# Designing a minibinder against a pyridoxamine 5'-phosphate oxidase family protein

The target, a pyridoxamine 5'-phosphate oxidase family protein from Bacillota, possibly a single domain: MNTHEILKVLQEDIHTVIIATTDQKGYPYTCAIDMMLLEDESLYFLTARGKAFYNRLMKQSHIALTGLKGEDTMSSVAISLQGTVKNIGHERLDEIFEKILI

The starting 94-residue minibinder: EIFLKIINNFSMFPIKAKKGGEEEEVEEEVVVEVVEEEEEEEEVLSSEELSKLLTKAISYLEKYLKKGGEKDDNARKMLQRLRLLSRIFRRQDQ

At the site, a binder strand running from Phe10 to Ala17 pairs with target backbone on both sides, along Leu43 to Thr47 and Thr84 to Gly89. The binder's first and fourth helices lie against target Phe97, and its tail reaches target Lys51.

All structures and binding effects described here are computed, and none is measured. Each trial edits the best design so far, called the parent sequence.

## Trial 1: S11A/P14R

With S11A/P14R, the design is predicted to bind more tightly. Both positions lie in the binder's strand and keep their backbone pairing. Ala11 gives up serine's hydrogen bond to target Asn87 and touches Tyr54. Arg14 trades contact with target Ile88 for Ser42, although it sits near the like-charged Lys86. Removing proline may favor a regular strand, but neither edit is tested alone. Both are carried forward.

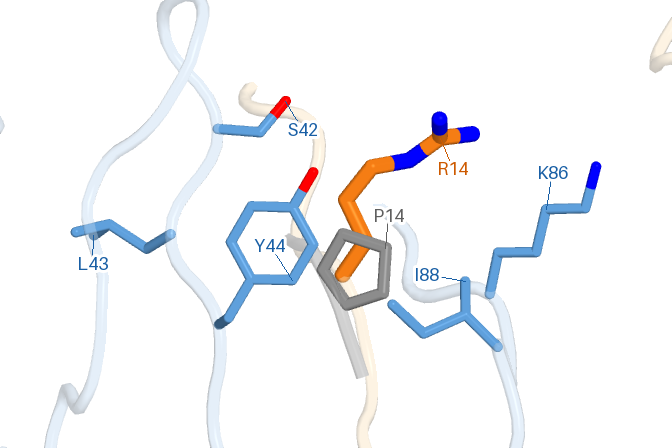
P14R beside target Ser42, Tyr44 and Lys86, with the old side chain gray, the new one orange and target residues blue. Dashes in these pictures mark polar contacts in a single prediction; the text goes by what most predictions agree on, which may be fewer bonds.

## Trial 2: M12V

M12V tightens predicted binding. Like methionine, binder Val12 packs against target Tyr44, Leu46, Ile88 and Ile96, but it touches Leu93 in place of Arg92. Hydrogen bonds also appear between the binder's backbone and target His90. A compact, β-branched side chain favors strands and probably fits this hydrophobic pocket more neatly. The edit joins the parent sequence.

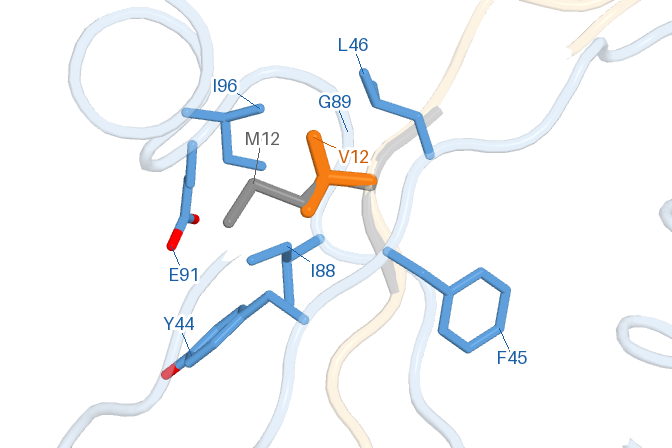
M12V among target Tyr44, Leu46, Ile88 and Ile96.

## Trial 3: F13K/V44A/Q92R

F13K/V44A/Q92R is predicted to bind far more weakly. No reliable bound structure emerges, so new contacts cannot be read. In the parent sequence, binder Phe13 fills a pocket lined by target Phe45, Tyr54, Leu57 and Met58, while loop residues Val44 and Gln92 meet target Arg49 and Thr47, respectively. Burying lysine's charge is a plausible cost, though the other edits may contribute.

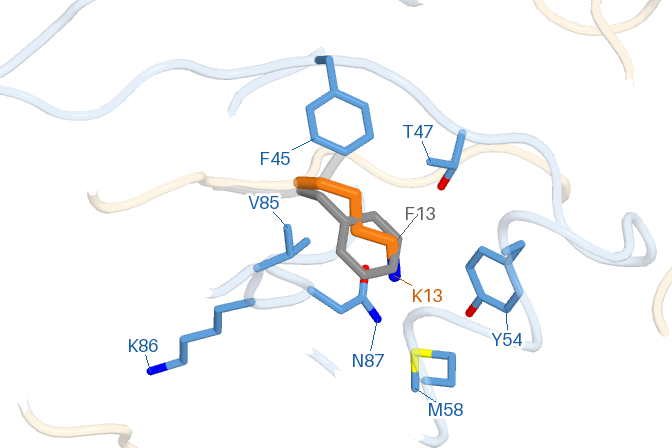
F13K with target Phe45, Tyr54, Met58 and Val85.

## Trial 4: L85K/I88E

Predicted binding is much weaker with L85K/I88E. Both edits put charges on the hydrophobic face of the binder's fourth helix. Lys85 lies against target Leu93 and Phe97, and Glu88 approaches the like-charged target Asp34, despite bonding to its backbone. Binder Ile7 also loses its packing on Leu93 and Phe97. Charge burial and repulsion are likely causes.

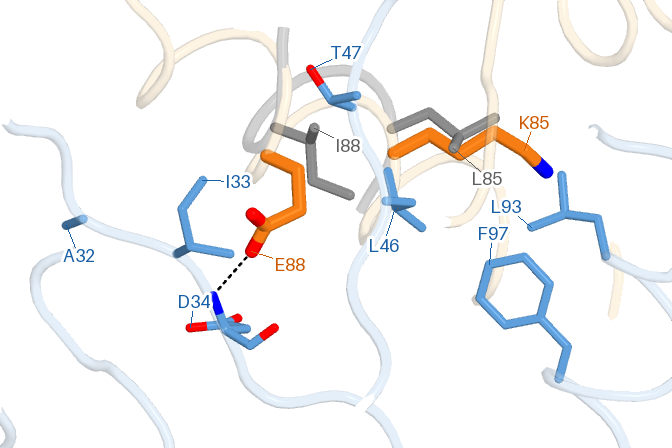
I88E and L85K near target Asp34, Leu46, Leu93 and Phe97.

## Trial 5: F10Q

F10Q alone sharply weakens predicted binding. At the start of the binder's strand, Phe10 packs against target Thr47 and Ala48. Glutamine keeps the backbone hydrogen bond to target His90 but loses that packing, and binder Ile7 slips off target His90 and Leu93. The ring apparently helps seat this end of the interface.

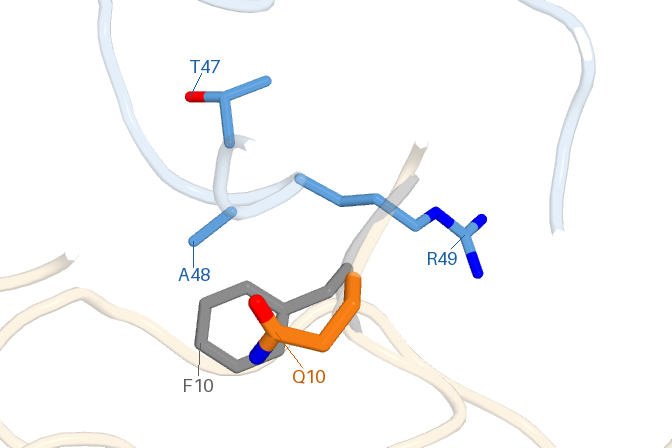
F10Q beside target Thr47, Ala48 and Arg49.

## Trial 6: F13M/R14D/V44E/F89N

The F13M/R14D/V44E/F89N variant is predicted to bind more weakly. Binder Met13 stays in its pocket but no longer reaches target Leu57 or Lys86. Asp14 leaves target Ser42, and Glu44 only grazes target Arg49. In the fourth helix, Asn89 replaces packing on target Lys51 with a hydrogen bond. The loss cannot be assigned to any one edit.

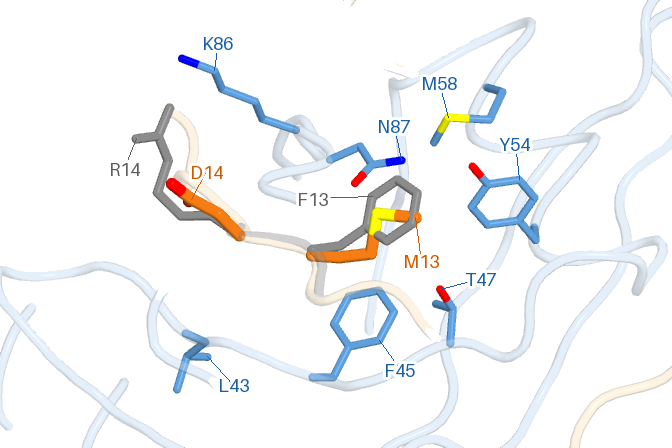
F13M and R14D with target Phe45, Tyr54, Met58 and Lys86.

## Trial 7: E27Q/Q92E/Q94S

E27Q/Q92E/Q94S leaves predicted binding about the same. In the binder's tail, Glu92 loses glutamine's hydrogen bonds to the backbone of target Leu46 and Ala48 and rests against Lys51, whose opposite charge may compensate. Binder Ser94 hardly meets the target, and position 27 has no lasting contact. The parent sequence stands.

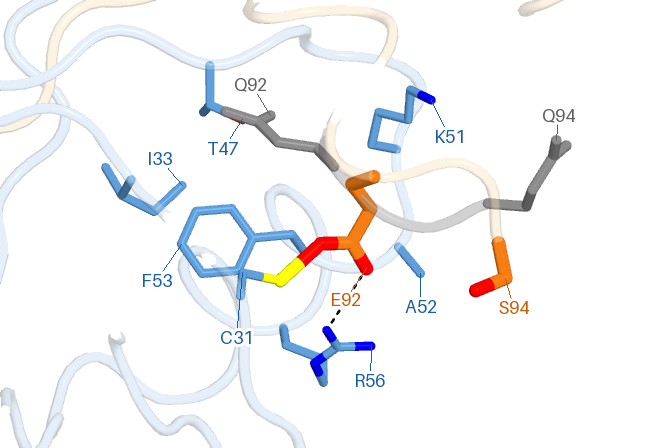
Q92E and Q94S near target Thr47, Lys51 and Ala52.

## Trial 8: E27Q

On its own, E27Q makes no appreciable difference to predicted binding. Neither side chain at this binder loop position holds a contact with the target, so removing the charge probably has little to act on.

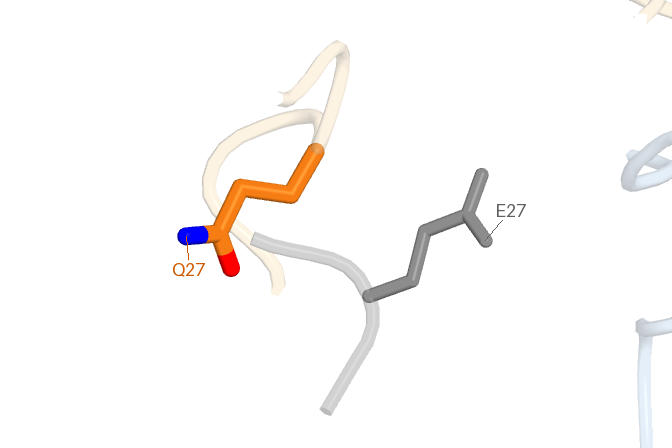
E27Q, with the old binder laid onto the new pose and no target residue close enough to draw.

## Trial 9: F13P/Q94I

With F13P/Q94I, the binder is predicted to bind far more weakly. Binder Pro13 still touches target Phe45 and Thr47 but leaves the rest of the pocket, and the backbone bonds to target His90 disappear. Proline lacks an amide hydrogen and probably strains the middle of the strand. Binder Ile94 remains peripheral, making it the less likely cause.

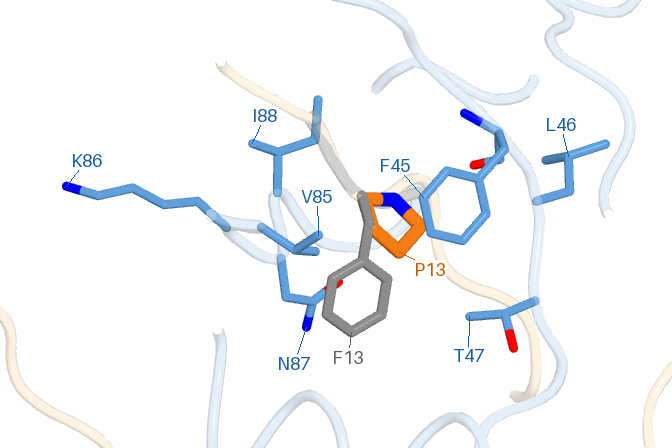
F13P beside target Phe45, Thr47 and Val85.

## Trial 10: A11F/I15Y/Q94L

A11F/I15Y/Q94L weakens predicted binding. Binder Phe11 gains packing on target Arg49, Tyr54 and His90. Tyr15 leaves target Met35 and Phe45 for Leu65 and the strand around Gly83, while Leu94 only brushes the surface. Despite the added contacts, the larger rings may fit the binder's enclosed strand poorly.

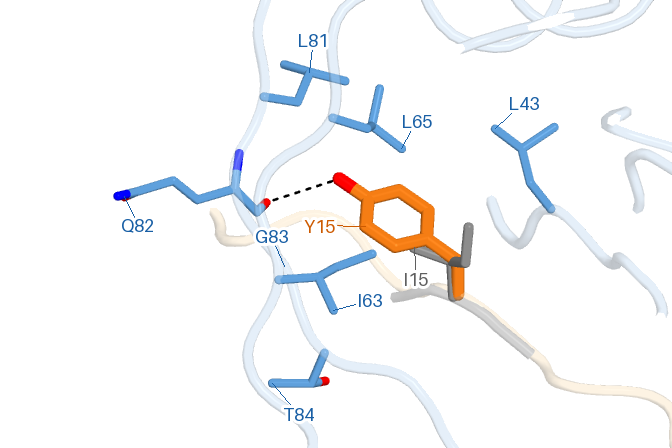
I15Y among target Leu43, Ile63, Leu65 and Gln82.

## Trial 11: L84W

Predicted binding is essentially unchanged by L84W. In the binder's fourth helix, tryptophan keeps leucine's contacts with target Met36, Phe97 and Ile100 and adds Leu46 and Ile96. This hydrophobic patch seems to have room for a large ring without rewarding it, and leucine stays.

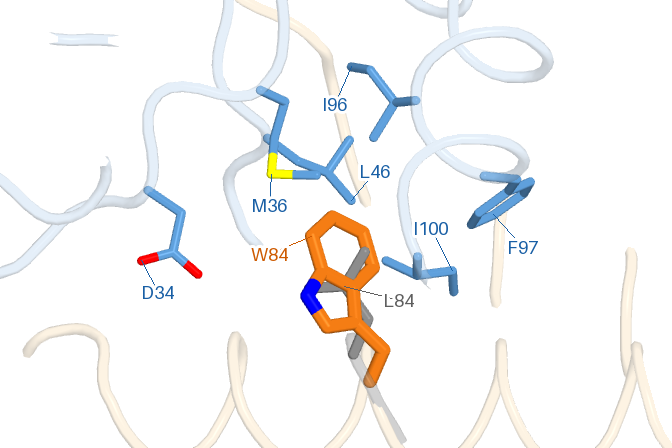
L84W against target Met36, Leu46, Ile96, Phe97 and Ile100.

## Trial 12: F10Y/R14A/R81P/I88V

F10Y/R14A/R81P/I88V is predicted to bind about as tightly as the parent sequence. Binder Tyr10 keeps a ring on target Ala48, which may explain why it is tolerated where glutamine is not. Ala14 retains backbone pairing and contact with target Tyr44, suggesting that arginine is dispensable. Pro81 and Val88 keep packing on target Phe97 and Leu46, respectively. None is adopted.

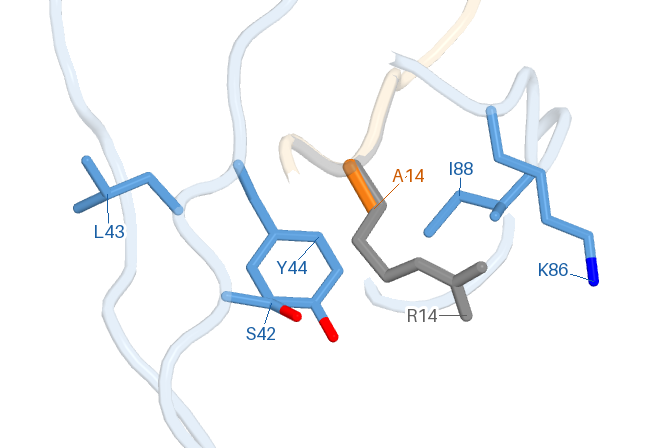
R14A beside target Ser42, Tyr44 and Lys86.

## Trial 13: I7V/F13I/R91Y

I7V/F13I/R91Y has little net effect on predicted binding. Binder Val7 no longer reaches target Leu93 or Phe97, Ile13 loses target Tyr54, Leu57 and Met58, and Tyr91 gives up a salt bridge to target Asp34. The contacts do not explain why these losses cost so little, although isoleucine keeps position 13 hydrophobic and suited to a strand.

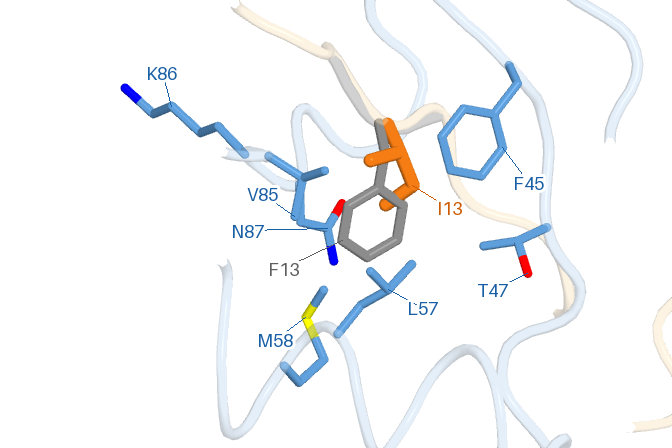
F13I with target Phe45, Thr47, Val85 and Asn87.

## Trial 14: E37A/R87T/I88L

With E37A/R87T/I88L, predicted binding again stays level. Binder position 37 lies away from the target, and Leu88 preserves packing on target Leu46. Thr87 loses arginine's salt bridge to target Asp34, so that pairing appears optional, at least while binder Arg91 remains.

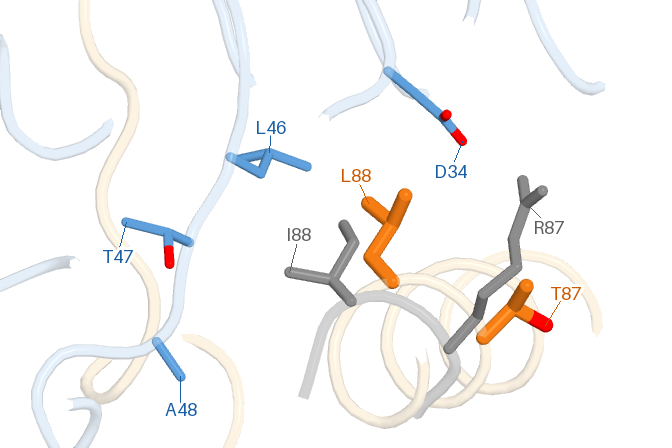
I88L and R87T near target Asp34 and Leu46.

## Trial 15: F13M/K16R/V32S/F89H

The F13M/K16R/V32S/F89H variant is predicted to bind more tightly. Binder Arg16 adds a hydrogen bond to target Ser42, and His89 replaces packing on target Lys51 with a side-chain hydrogen bond. Ser32 sits in a loop clear of the target. Met13 fills the pocket as it does in trial 6, where the outcome is opposite, so the accompanying edits probably make the difference. All four are carried forward.

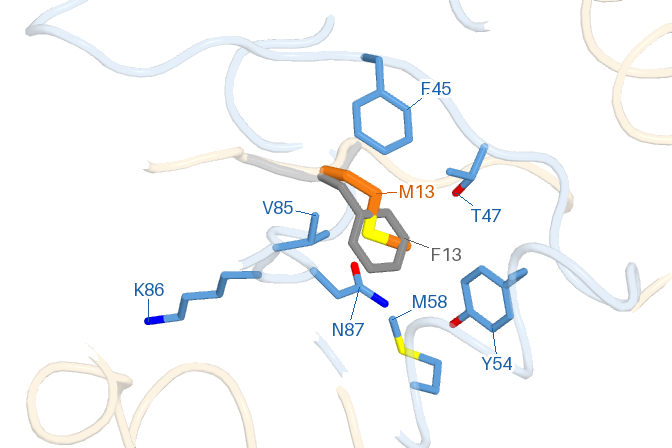
F13M among target Phe45, Tyr54, Met58 and Val85.

## Trial 16: R14Y/I15H/R16Q

R14Y/I15H/R16Q is predicted to bind more weakly. Backbone pairing survives at these strand positions, and binder Tyr14 adds contact with target Ile88. However, His15 loses packing on target Met35, Leu43 and Phe45, and Gln16 drops the bond to target Ser42. Together with trial 10, this suggests that position 15 prefers isoleucine to a polar ring.

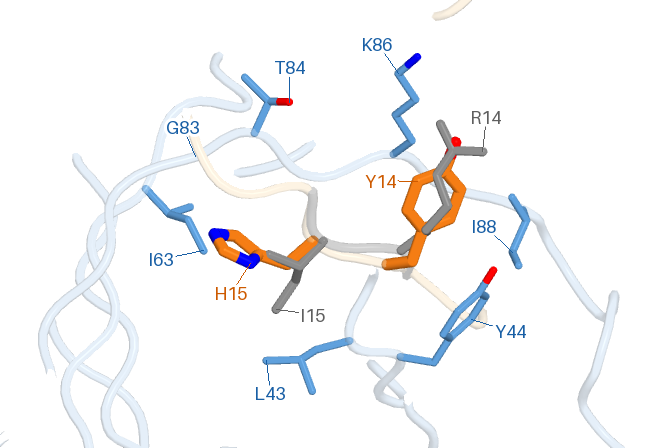
I15H and R14Y with target Leu43, Tyr44, Ile63 and Lys86.

## Trial 17: R14H/E40Q/Q92M

Predicted binding weakens with R14H/E40Q/Q92M. Binder His14 forms a hydrogen bond to target Ser42 while Arg16 loses its own, and Gln40 only skims target Arg49. Met92 packs near target Phe53 but cannot bond to the backbone of Leu46 and Ala48. Glu92 loses those bonds without a net penalty in trial 7, so their loss may not be the whole explanation.

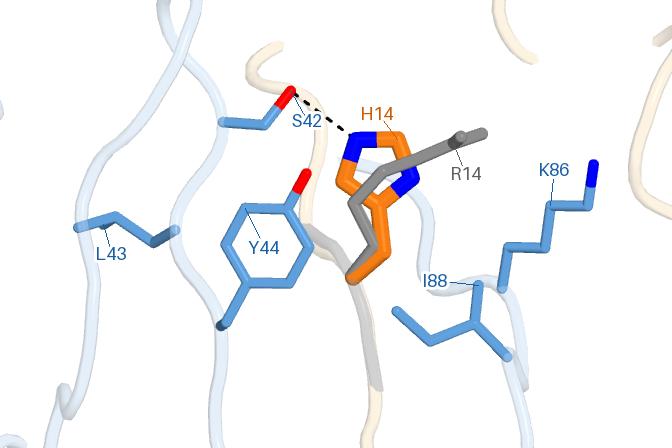
R14H beside target Ser42, Tyr44 and Ile88.

## Trial 18: N8D/V31E/Q94N

N8D/V31E/Q94N yields tighter predicted binding. Binder Asp8 keeps its backbone bond to target Arg49, and Glu31 makes no lasting contact. Asn94 forms a hydrogen bond to target Lys51 as the tail rearranges: binder Asp93 gives up its salt bridge to Lys51 and pairs with the backbone of target Ala52. Better tail seating or added negative charge may help. All three edits enter the parent sequence.

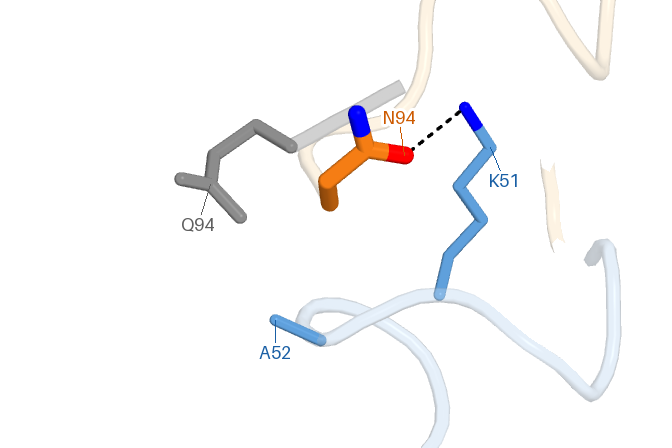
Q94N near target Lys51 and Ala52.

## Trial 19: A17L/D93G

With A17L/D93G, the design is predicted to bind more weakly. At the end of the binder's strand, Leu17 keeps contact with target Leu81 and adds target Leu7. Gly93 loses the backbone pairing with target Ala52 and a salt bridge to Arg56, and binder Gln92 leaves target Lys51. A looser tail may outweigh the extra packing, though the edits are not separated.

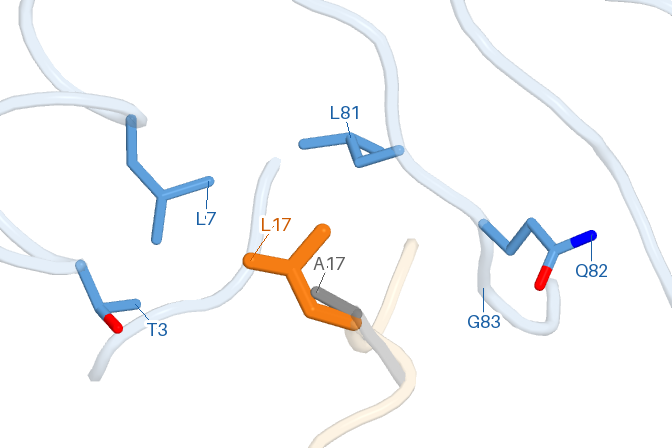
A17L with target Leu7, Leu81 and Gln82.

## What the target asks of a binder

The best design, from trial 18, carries N8D/S11A/M12V/F13M/P14R/K16R/V31E/V32S/F89H/Q94N. It is predicted to bind far more tightly than the starting design, with a confidently modelled interface.

Its sequence is: EIFLKIIDNFAVMRIRAKKGGEEEEVEEEVESEVVEEEEEEEEVLSSEELSKLLTKAISYLEKYLKKGGEKDDNARKMLQRLRLLSRIHRRQDN

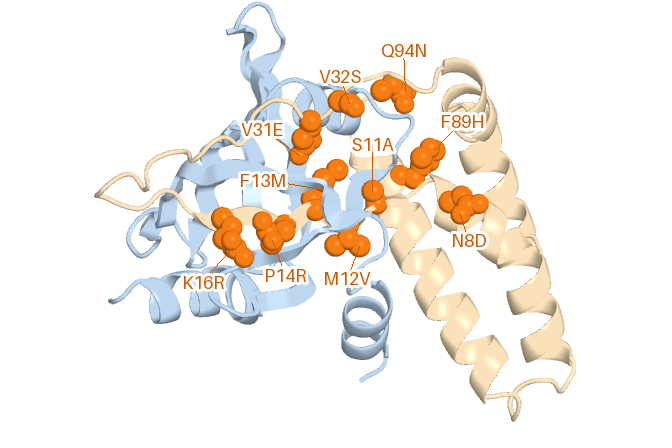
The final complex, with the target pale blue, the binder pale orange and side chains that differ from the start as orange spheres.

The predictions favor a binder strand that pairs with target backbone on both sides and fits the pockets along it. The clearest evidence, from single edits, supports an aromatic ring at binder position 10, against target Ala48, and compact valine at 12, among target Tyr44, Leu46 and Ile88. Combined edits suggest phenylalanine, methionine or isoleucine at 13 and isoleucine at 15. Alanine at 11 and arginine at 14 and 16 accompany gains, although position 14 also accepts alanine.

Beyond the strand, the predictions favor hydrophobic residues at binder positions 84, 85 and 88, facing target Met36, Leu46 and Phe97. They also favor a polar tail, with Gln92, Asp93 and Asn94 engaging the target around Lys51, Ala52 and Arg56.

The changes to avoid are glutamine at binder position 10, lysine or proline at 13, polar rings at 15 and charges at 85 and 88, with the caution that only the first is tested alone. Extra bulk is no guarantee of tighter predicted binding, even when it adds contacts.